Substitutions in a minibinder for an ISAs1 family transposase

The target was an ISAs1 family transposase from Cyanophyceae, possibly a single domain of it.

Target sequence: MVKSGNDYLAALKGNQPNLFKDVQKNFKPEFTFKQINKGHGRIEKRHVSICQNLDSIRPWPGLTTLIQVKSERQVFTHNVIEVTTETRYYISSLS

Starting minibinder: DDDDDIRVVISIEDGRVIARVFYDEDGDDYEFILDFPPDPNNDAAAFVLIFRLAQLILKDLPPRWAFLLRYFLRRFRRFLREYARRRQ

Backbone model:
Amino acid sequence: MVKSGNDYLAALKGNQPNLFKDVQKNFKPEFTFKQINKGHGRIEKRHVSICQNLDSIRPWPGLTTLIQVKSERQVFTHNVIEVTTETRYYISSLS
Amino acid sequence: DDDDDIRVVISIEDGRVIARVFYDEDGDDYEFILDFPPDPNNDAAAFVLIFRLAQLILKDLPPRWAFLLRYFLRRFRRFLREYARRRQ
């Protein structure tokens, strides 16, 4: 969890299972940011989606913003390309 | 004046603002693509929010991220002024 003044940014995992379920089910991206980084034998892609529509999300202290990050990493070796993917959710009071 | 390492292209595609930022540093090529709906009452607040969140969440942002953010915001505000002028 990251705190900045009176605001927070926290990873949402199984530690809050009911809130996590609300977010996974009802996330509706409003704007996105993609980063593609190529170099040093790798390709890294990040797709960040932001949702500030909290319809169908249970009330939560200070919550204003839902964030979804989809990550893909490709590493090129002599014989193979290794690909890993990951999706993470975050909650934040930043607006 | 544009930095030789940075190229910014902003366009409107299907009613959405698409900004592409290209940047090279230390053997890494970076491409950043921002996609959001235009808002007639909006300034750059949405861009600042998305960049701040990206800085806090992403581990491999370029060392000049704060400079890139300020450079992009200046270009974006100029784009919005020109876009609004053409619609009058």
């Amino acid at each position: 969890m990251v705190k900045s003044g009176n605001d927070y940014l926290a990873a949402l995992k199984g530690n809050q299972p009911n809130l996590f379920k609300d977010v996974q089910k009802n996330f509706k991206p409003e704007f996105t940011f993609k980063q593609i980084n190529k170099g040093h034998g790798r390709i890294e892609k990040r797709h960040v989606s932001i949702c500030q529509n909290l319809d169908s999300i249970r009330p939560w202290p200070g919550l204003t913003t839902l964030i979804q990050v989809k990550s893909e990493r490709q590493v090129f070796t002599h014989n193979v390309i290794e690909v890993t993917t990951e999706t993470r959710y975050y909650i934040s009071s930043l607006s | 004046d544009d930095d030789d390492d940075i190229r910014v292209v902003i366009s409107i595609e299907d009613g959405r603002v698409i900004a592409r930022v290209f940047y090279d540093e230390d053997g890494d090529d970076y491409e950043f693509i921002l996609d959001f709906p235009p808002d007639p009452n909006n300034d750059a607040a949405a861009f600042v929010l998305i960049f701040r969140l990206a800085q806090l969440i992403l581990k491999d942002l370029p060392p000049r991220w704060a400079f890139l953010l300020r450079y992009f915001l200046r270009r974006f505000r100029r784009f919005l002024r020109e876009y609004a002028r053409r619609r009058q």

Every structure and binding effect described here was computed, and none was measured.

The first mutant, L58D, changed a binder loop leucine that lay against the target's Arg46. It was predicted to be damaging, and the starting design remained the current lead. The complex could not be modelled reliably. Aspartate might seem a natural partner for arginine, but the leucine probably offered a nonpolar surface that a short, charged side chain could not replace.

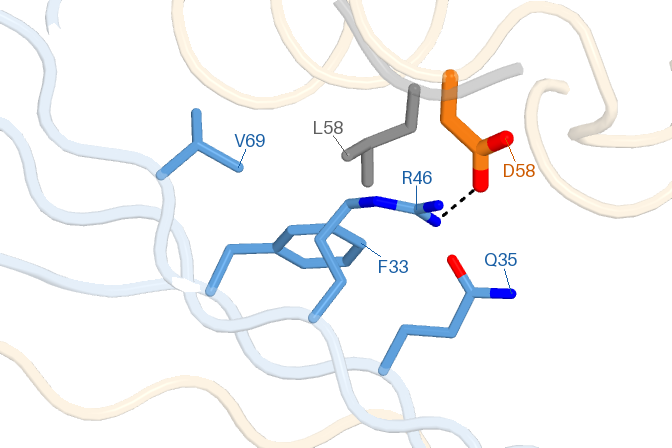
L58D beside target Phe33, Gln35, Arg46 and Val69, with the old side chain in gray, the new one in orange and target residues in blue. The close-ups each come from a single predicted structure, whose polar contacts are dashed; only those that persist from model to model count as bonds in the text.

L34F+D35T+F36L altered the end of the binder's third strand and the following loop. Leu34 touched target Phe33, Asp35 paired backbones with target Thr32, and Phe36 rested on target Phe31. The combination was predicted to be highly advantageous and became the current lead. Each new residue kept its predecessor's partner, and binder Asp60 gained a backbone hydrogen bond to target Gln35. Phe34 may fit better against the target's aromatic ring, and threonine suits strands better than aspartate does, though neither was tested alone.

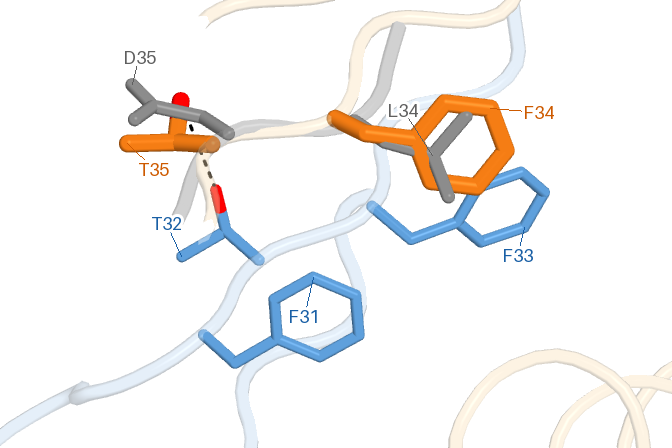
D35T and L34F with target Phe31, Thr32 and Phe33.

Next came D29E+I33T+N42R. In the binder's third strand, Asp29 hydrogen-bonded to target Asn37 and Lys38, while Ile33 met both the backbone and the side chain of target Lys34. Asn42, in the first helix, had no consistent partner. This mutant was predicted to be strongly advantageous and took over as the current lead. Glu29 and Thr33 kept the backbone pairing with Lys38 and Lys34, and Arg42 formed a salt bridge with target Glu30 and a hydrogen bond to target Gln52. Binder Leu58 also gained contact with target Phe33 and Val48, although some contacts elsewhere were lost. The arginine's long reach offers a plausible explanation, but the credit belongs to the set.

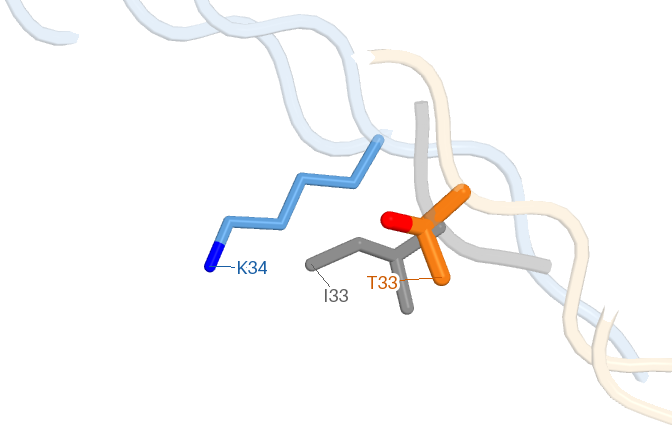
I33T next to target Lys34.

In E29S+E31D+I50K, the two binder glutamates had paired through their backbones with target Lys38 and Ile36. The binder's Ile50, in the first helix, had nestled among target Phe31, Thr32, Phe33 and the target's own Ile50. The prediction was severely damaging, with no dependable bound structure. Putting a charged lysine in that largely hydrophobic patch was a likely cost, and serine and aspartate may also have weakened the strand.

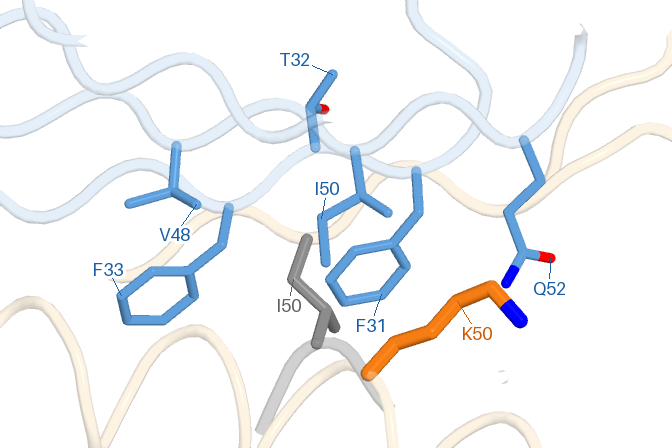
I50K amid target Phe31, Thr32, Phe33, Val48, Ile50 and Gln52.

E31Q+F32V+I50V changed the same binder isoleucine, the glutamate opposite target Ile36, and Phe32, which lay across target Phe33 and Gln35. Together they were predicted to be very damaging. The binder's placement became uncertain, perhaps because two smaller valines left too little bulk around target Phe33.

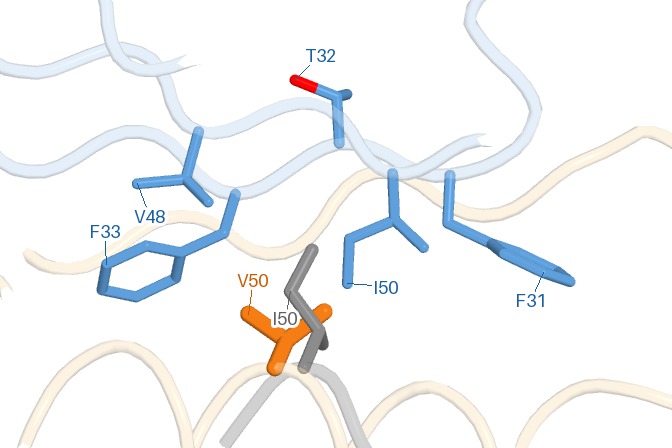
I50V with target Phe31, Thr32, Phe33, Val48 and Ile50.

R16L+Y30S+F32H replaced an arginine in the binder's second strand, which hydrogen-bonded to the backbone of target Glu30, and two aromatic residues: Tyr30, resting on target Asn37, and Phe32, on target Phe33 and Gln35. This too was predicted to be highly damaging, and no trustworthy complex emerged. Leucine's side chain cannot hydrogen-bond, while serine and histidine offer less nonpolar surface than the rings they replaced, so any of the three could have contributed.

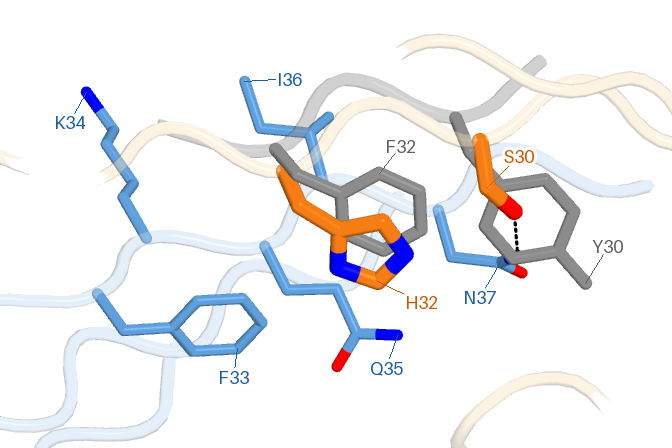
F32H and Y30S along target Phe33, Lys34, Gln35, Ile36 and Asn37.

E29D+I50V+A54K restored the original aspartate opposite target Lys38, shortened binder Ile50 in its hydrophobic patch, and replaced Ala54, a helix residue touching target Phe33. The mutant was predicted to be severely damaging. Asp29 kept the backbone pairing, but Val50 reached only target Phe31 and Phe33. Lys54 still touched Phe33 and hydrogen-bonded to target Gln35, yet it brought a positive charge close to target Arg46. Binder Leu58 lost target Val48, and binder Trp65 lost target Phe33. Looser packing and charge repulsion probably outweighed the new hydrogen bond.

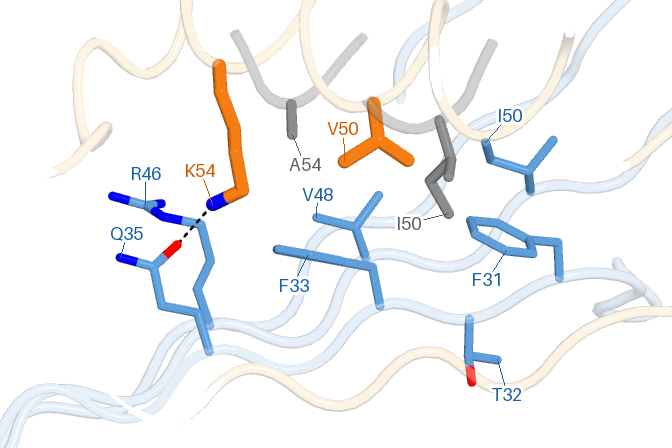
I50V and A54K among target Phe31, Thr32, Phe33, Gln35, Arg46, Val48 and Ile50.

Y23F removed a hydroxyl from a tyrosine in the binder's second strand that made no regular contact with the target. The substitution was predicted to be advantageous, and the mutant became the current lead. Phe23 did not engage the target either, while binder Leu49 lost its contact with target Phe31 and Asp60 its bond to target Gln35. The contacts do not explain the gain, which may have arisen within the binder's own fold.

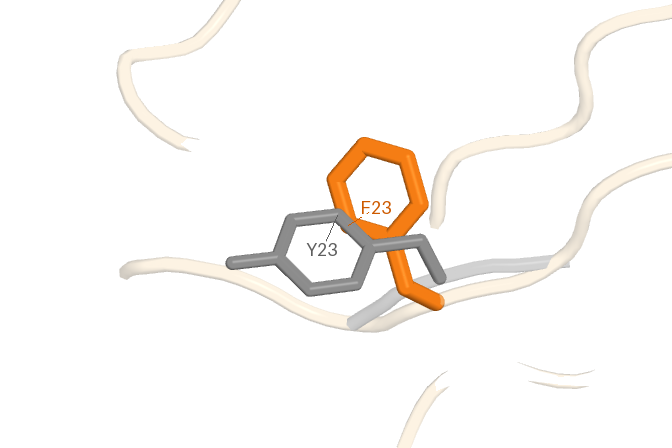
Y23F, with no target residue near enough to be shown.

F32Y added a hydroxyl to the binder ring lying on target Phe33 and Gln35. This substitution was predicted to be damaging. Tyr32 kept both contacts and hydrogen-bonded to Gln35, but binder Leu53 lost touch with target Leu9. Accommodating the hydroxyl may have shifted the helix, at a cost the extra bond did not repay.

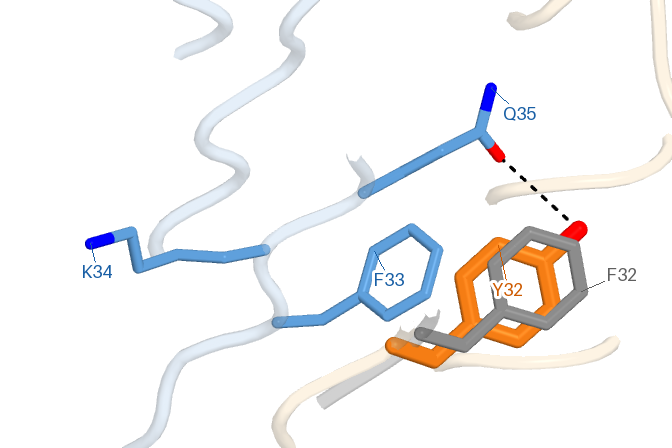
F32Y against target Phe33, Lys34 and Gln35.

D1G changed the binder's first residue, which had no lasting partner on the target. It was predicted to be tolerated, with essentially no effect, and was not carried forward. Glycine found no partner either, as might be expected of a terminus outside the interface.

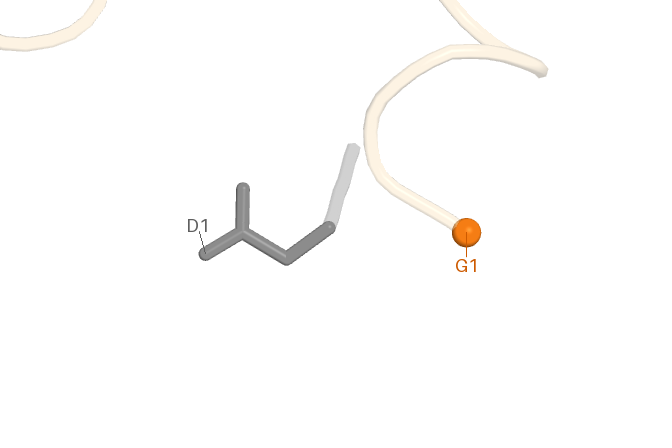
D1G, with the old binder superimposed on the new pose and no target residue close enough to draw.

P38V+A46S+I50L involved a binder loop proline that grazed target Glu30, a helix alanine against target Phe31, and Ile50, which in the current lead touched target Phe31, Thr32, Phe33, Val48 and Ile50. The three together were predicted to be strongly damaging. Val38 made no sustained contact, but Ser46 and Leu50 kept all their partners, so the contacts say little about why. A less rigid loop, a polar serine against an aromatic ring and leucine's different shape are all possible causes.

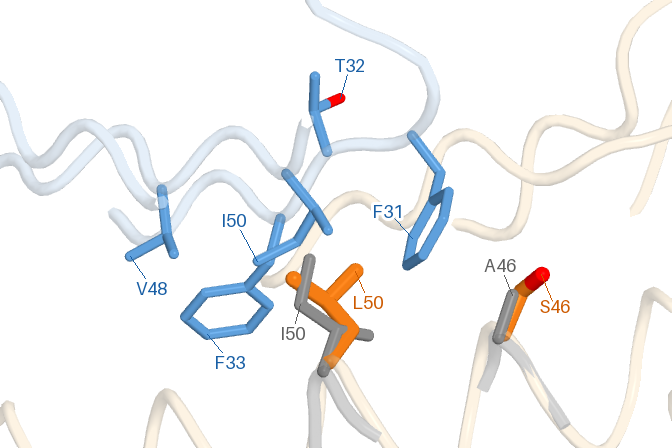
I50L and A46S with target Phe31, Thr32, Phe33, Val48 and Ile50.

F32L+L58K+W65Y changed three binder residues that converged on target Phe33. Phe32 also touched target Gln35, Leu58 reached target Arg46 and Val48, and Trp65 came in from the second helix. The predicted effect was very damaging, and the binder could not be placed with any certainty. Shrinking two aromatic side chains probably thinned the cover over Phe33, while lysine would have put a like charge beside Arg46.

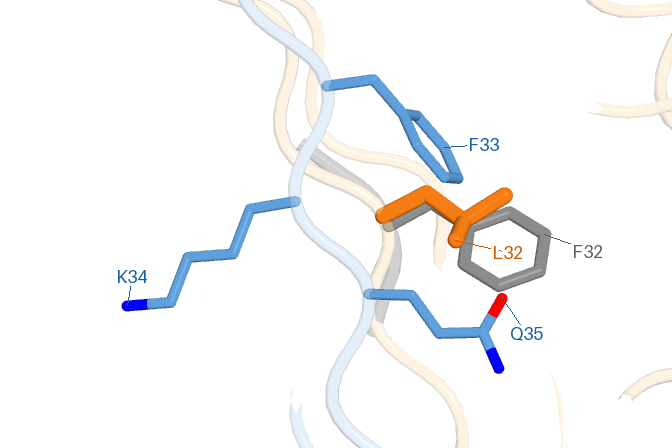
F32L near target Phe33, Lys34 and Gln35, with the mutant superimposed on the earlier design's pose.

F32Y+T33E+D60R combined the tyrosine substitution over target Phe33 and Gln35 with changes to binder Thr33, backbone-paired with target Lys34, and Asp60, which formed a salt bridge with target Arg46 while sitting near target Glu44. It was predicted to be highly damaging. Glu33 added a salt bridge to Lys34, but Arg60 gave up the one to Arg46 and merely brushed Gln35. Tyr32 kept its packing without a hydrogen bond, and binder Leu53 again lost target Leu9. Since F32Y alone cost less, the other substitutions probably added to the harm, with the lost Arg46 pairing a likely cause.

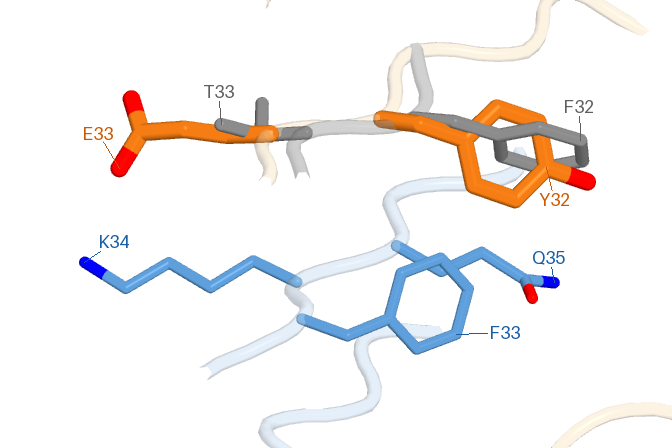
T33E and F32Y beside target Phe33, Lys34 and Gln35.

T33E+L49I+I50L changed the binder threonine opposite target Lys34 and swapped two helix residues for their isomers. Leu49 had leaned on target Leu94 and Ser95, and Ile50 had filled the patch around target Phe31 and Phe33. The mutant was predicted to be severely damaging and yielded no reliable complex. The swaps preserved size and hydrophobicity, which suggests that shape mattered, though Glu33 could also have played a part.

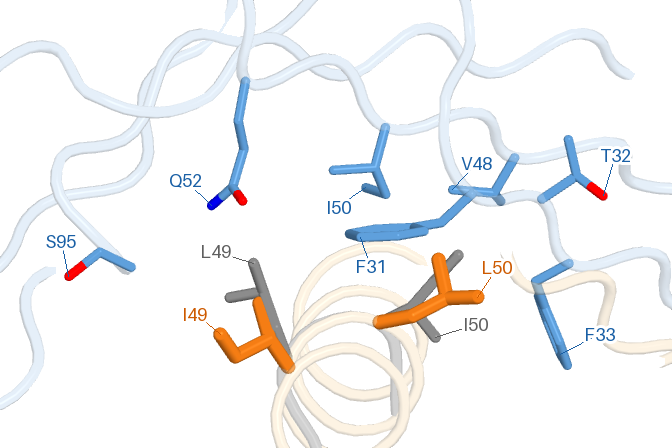
I50L and L49I with target Phe31, Thr32, Phe33, Val48, Ile50, Gln52 and Ser95.

L49I by itself changed only the binder leucine that met target Leu94 and Ser95. Even alone, it was predicted to be very damaging, again leaving the binding mode unresolved. Isoleucine branches closer to the backbone and is less suited to helices, which may have spoiled the fit. This substitution could have been enough to account for the previous mutant's result.

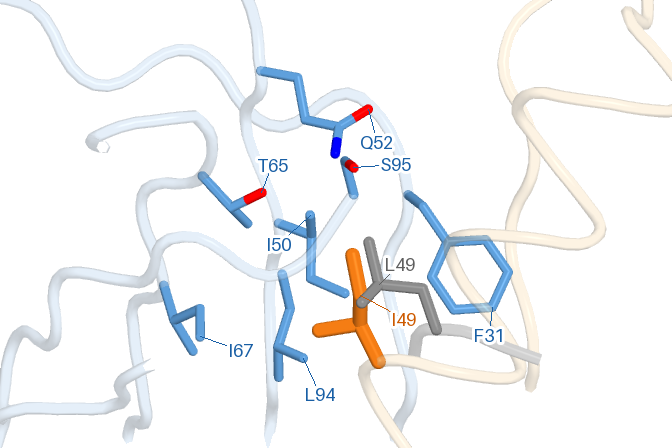
L49I surrounded by target Phe31, Ile50, Gln52, Thr65, Ile67, Leu94 and Ser95.

R16L+Y30N+A54V replaced the binder arginine bonded to the backbone of target Glu30, the tyrosine on target Asn37 and the alanine against target Phe33. The combination was predicted to be strongly damaging. Leu16 no longer engaged the target, and Asn30 traded ring packing for a hydrogen bond to Asn37. Val54 touched target Phe33 and Val48, while binder Leu58 lost Phe33. Crowding by the valine and the missing arginine bond may both have contributed.

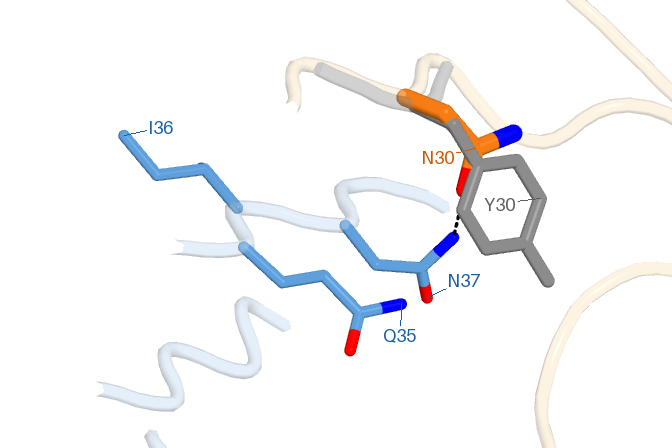
Y30N alongside target Gln35, Ile36 and Asn37.

The best design overall was the lead established by Y23F, carrying Y23F+D29E+I33T+L34F+D35T+F36L+N42R. It was predicted to bind far better than the starting design, with a confidently modelled interface.

Final sequence: DDDDDIRVVISIEDGRVIARVFFDEDGDEYEFTFTLPPDPNRDAAAFVLIFRLAQLILKDLPPRWAFLLRYFLRRFRRFLREYARRRQ

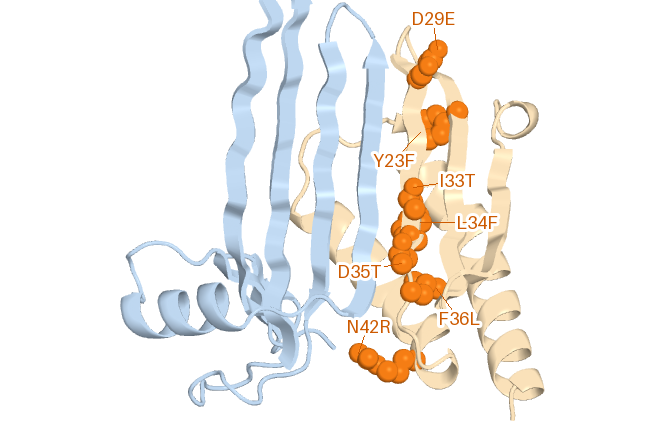
The final complex, with the target in pale blue, the binder in pale orange and side chains that differ from the start as orange spheres.

For this target, the predictions favor a binder strand that pairs through its backbone at positions 29, 31, 33 and 35 with target Lys38, Ile36, Lys34 and Thr32. They favor close hydrophobic cover of target Phe33, supplied by binder Phe32, Phe34, Ile50, Leu58, Trp65 and a small Ala54, with Ala46 against target Phe31 and Tyr30 over target Asn37. Along the binder's helix, leucine suited position 49 beside target Leu94, while Leu53, Leu56 and Ile57 covered target Leu9. The favored polar contacts joined binder Arg16 and Arg42 to target Glu30, binder Asp28 to target Arg42, and binder Asp60 to target Arg46.

The clearest things to avoid, each predicted to be damaging on its own, were aspartate at binder position 58, isoleucine at 49 and tyrosine at 32. Combined mutants also argued, less directly, against replacing binder Ile50 or Arg16, enlarging Ala54, or placing positive charge near target Arg46. In these models, an extra hydrogen bond or salt bridge seldom made up for disturbed hydrophobic packing.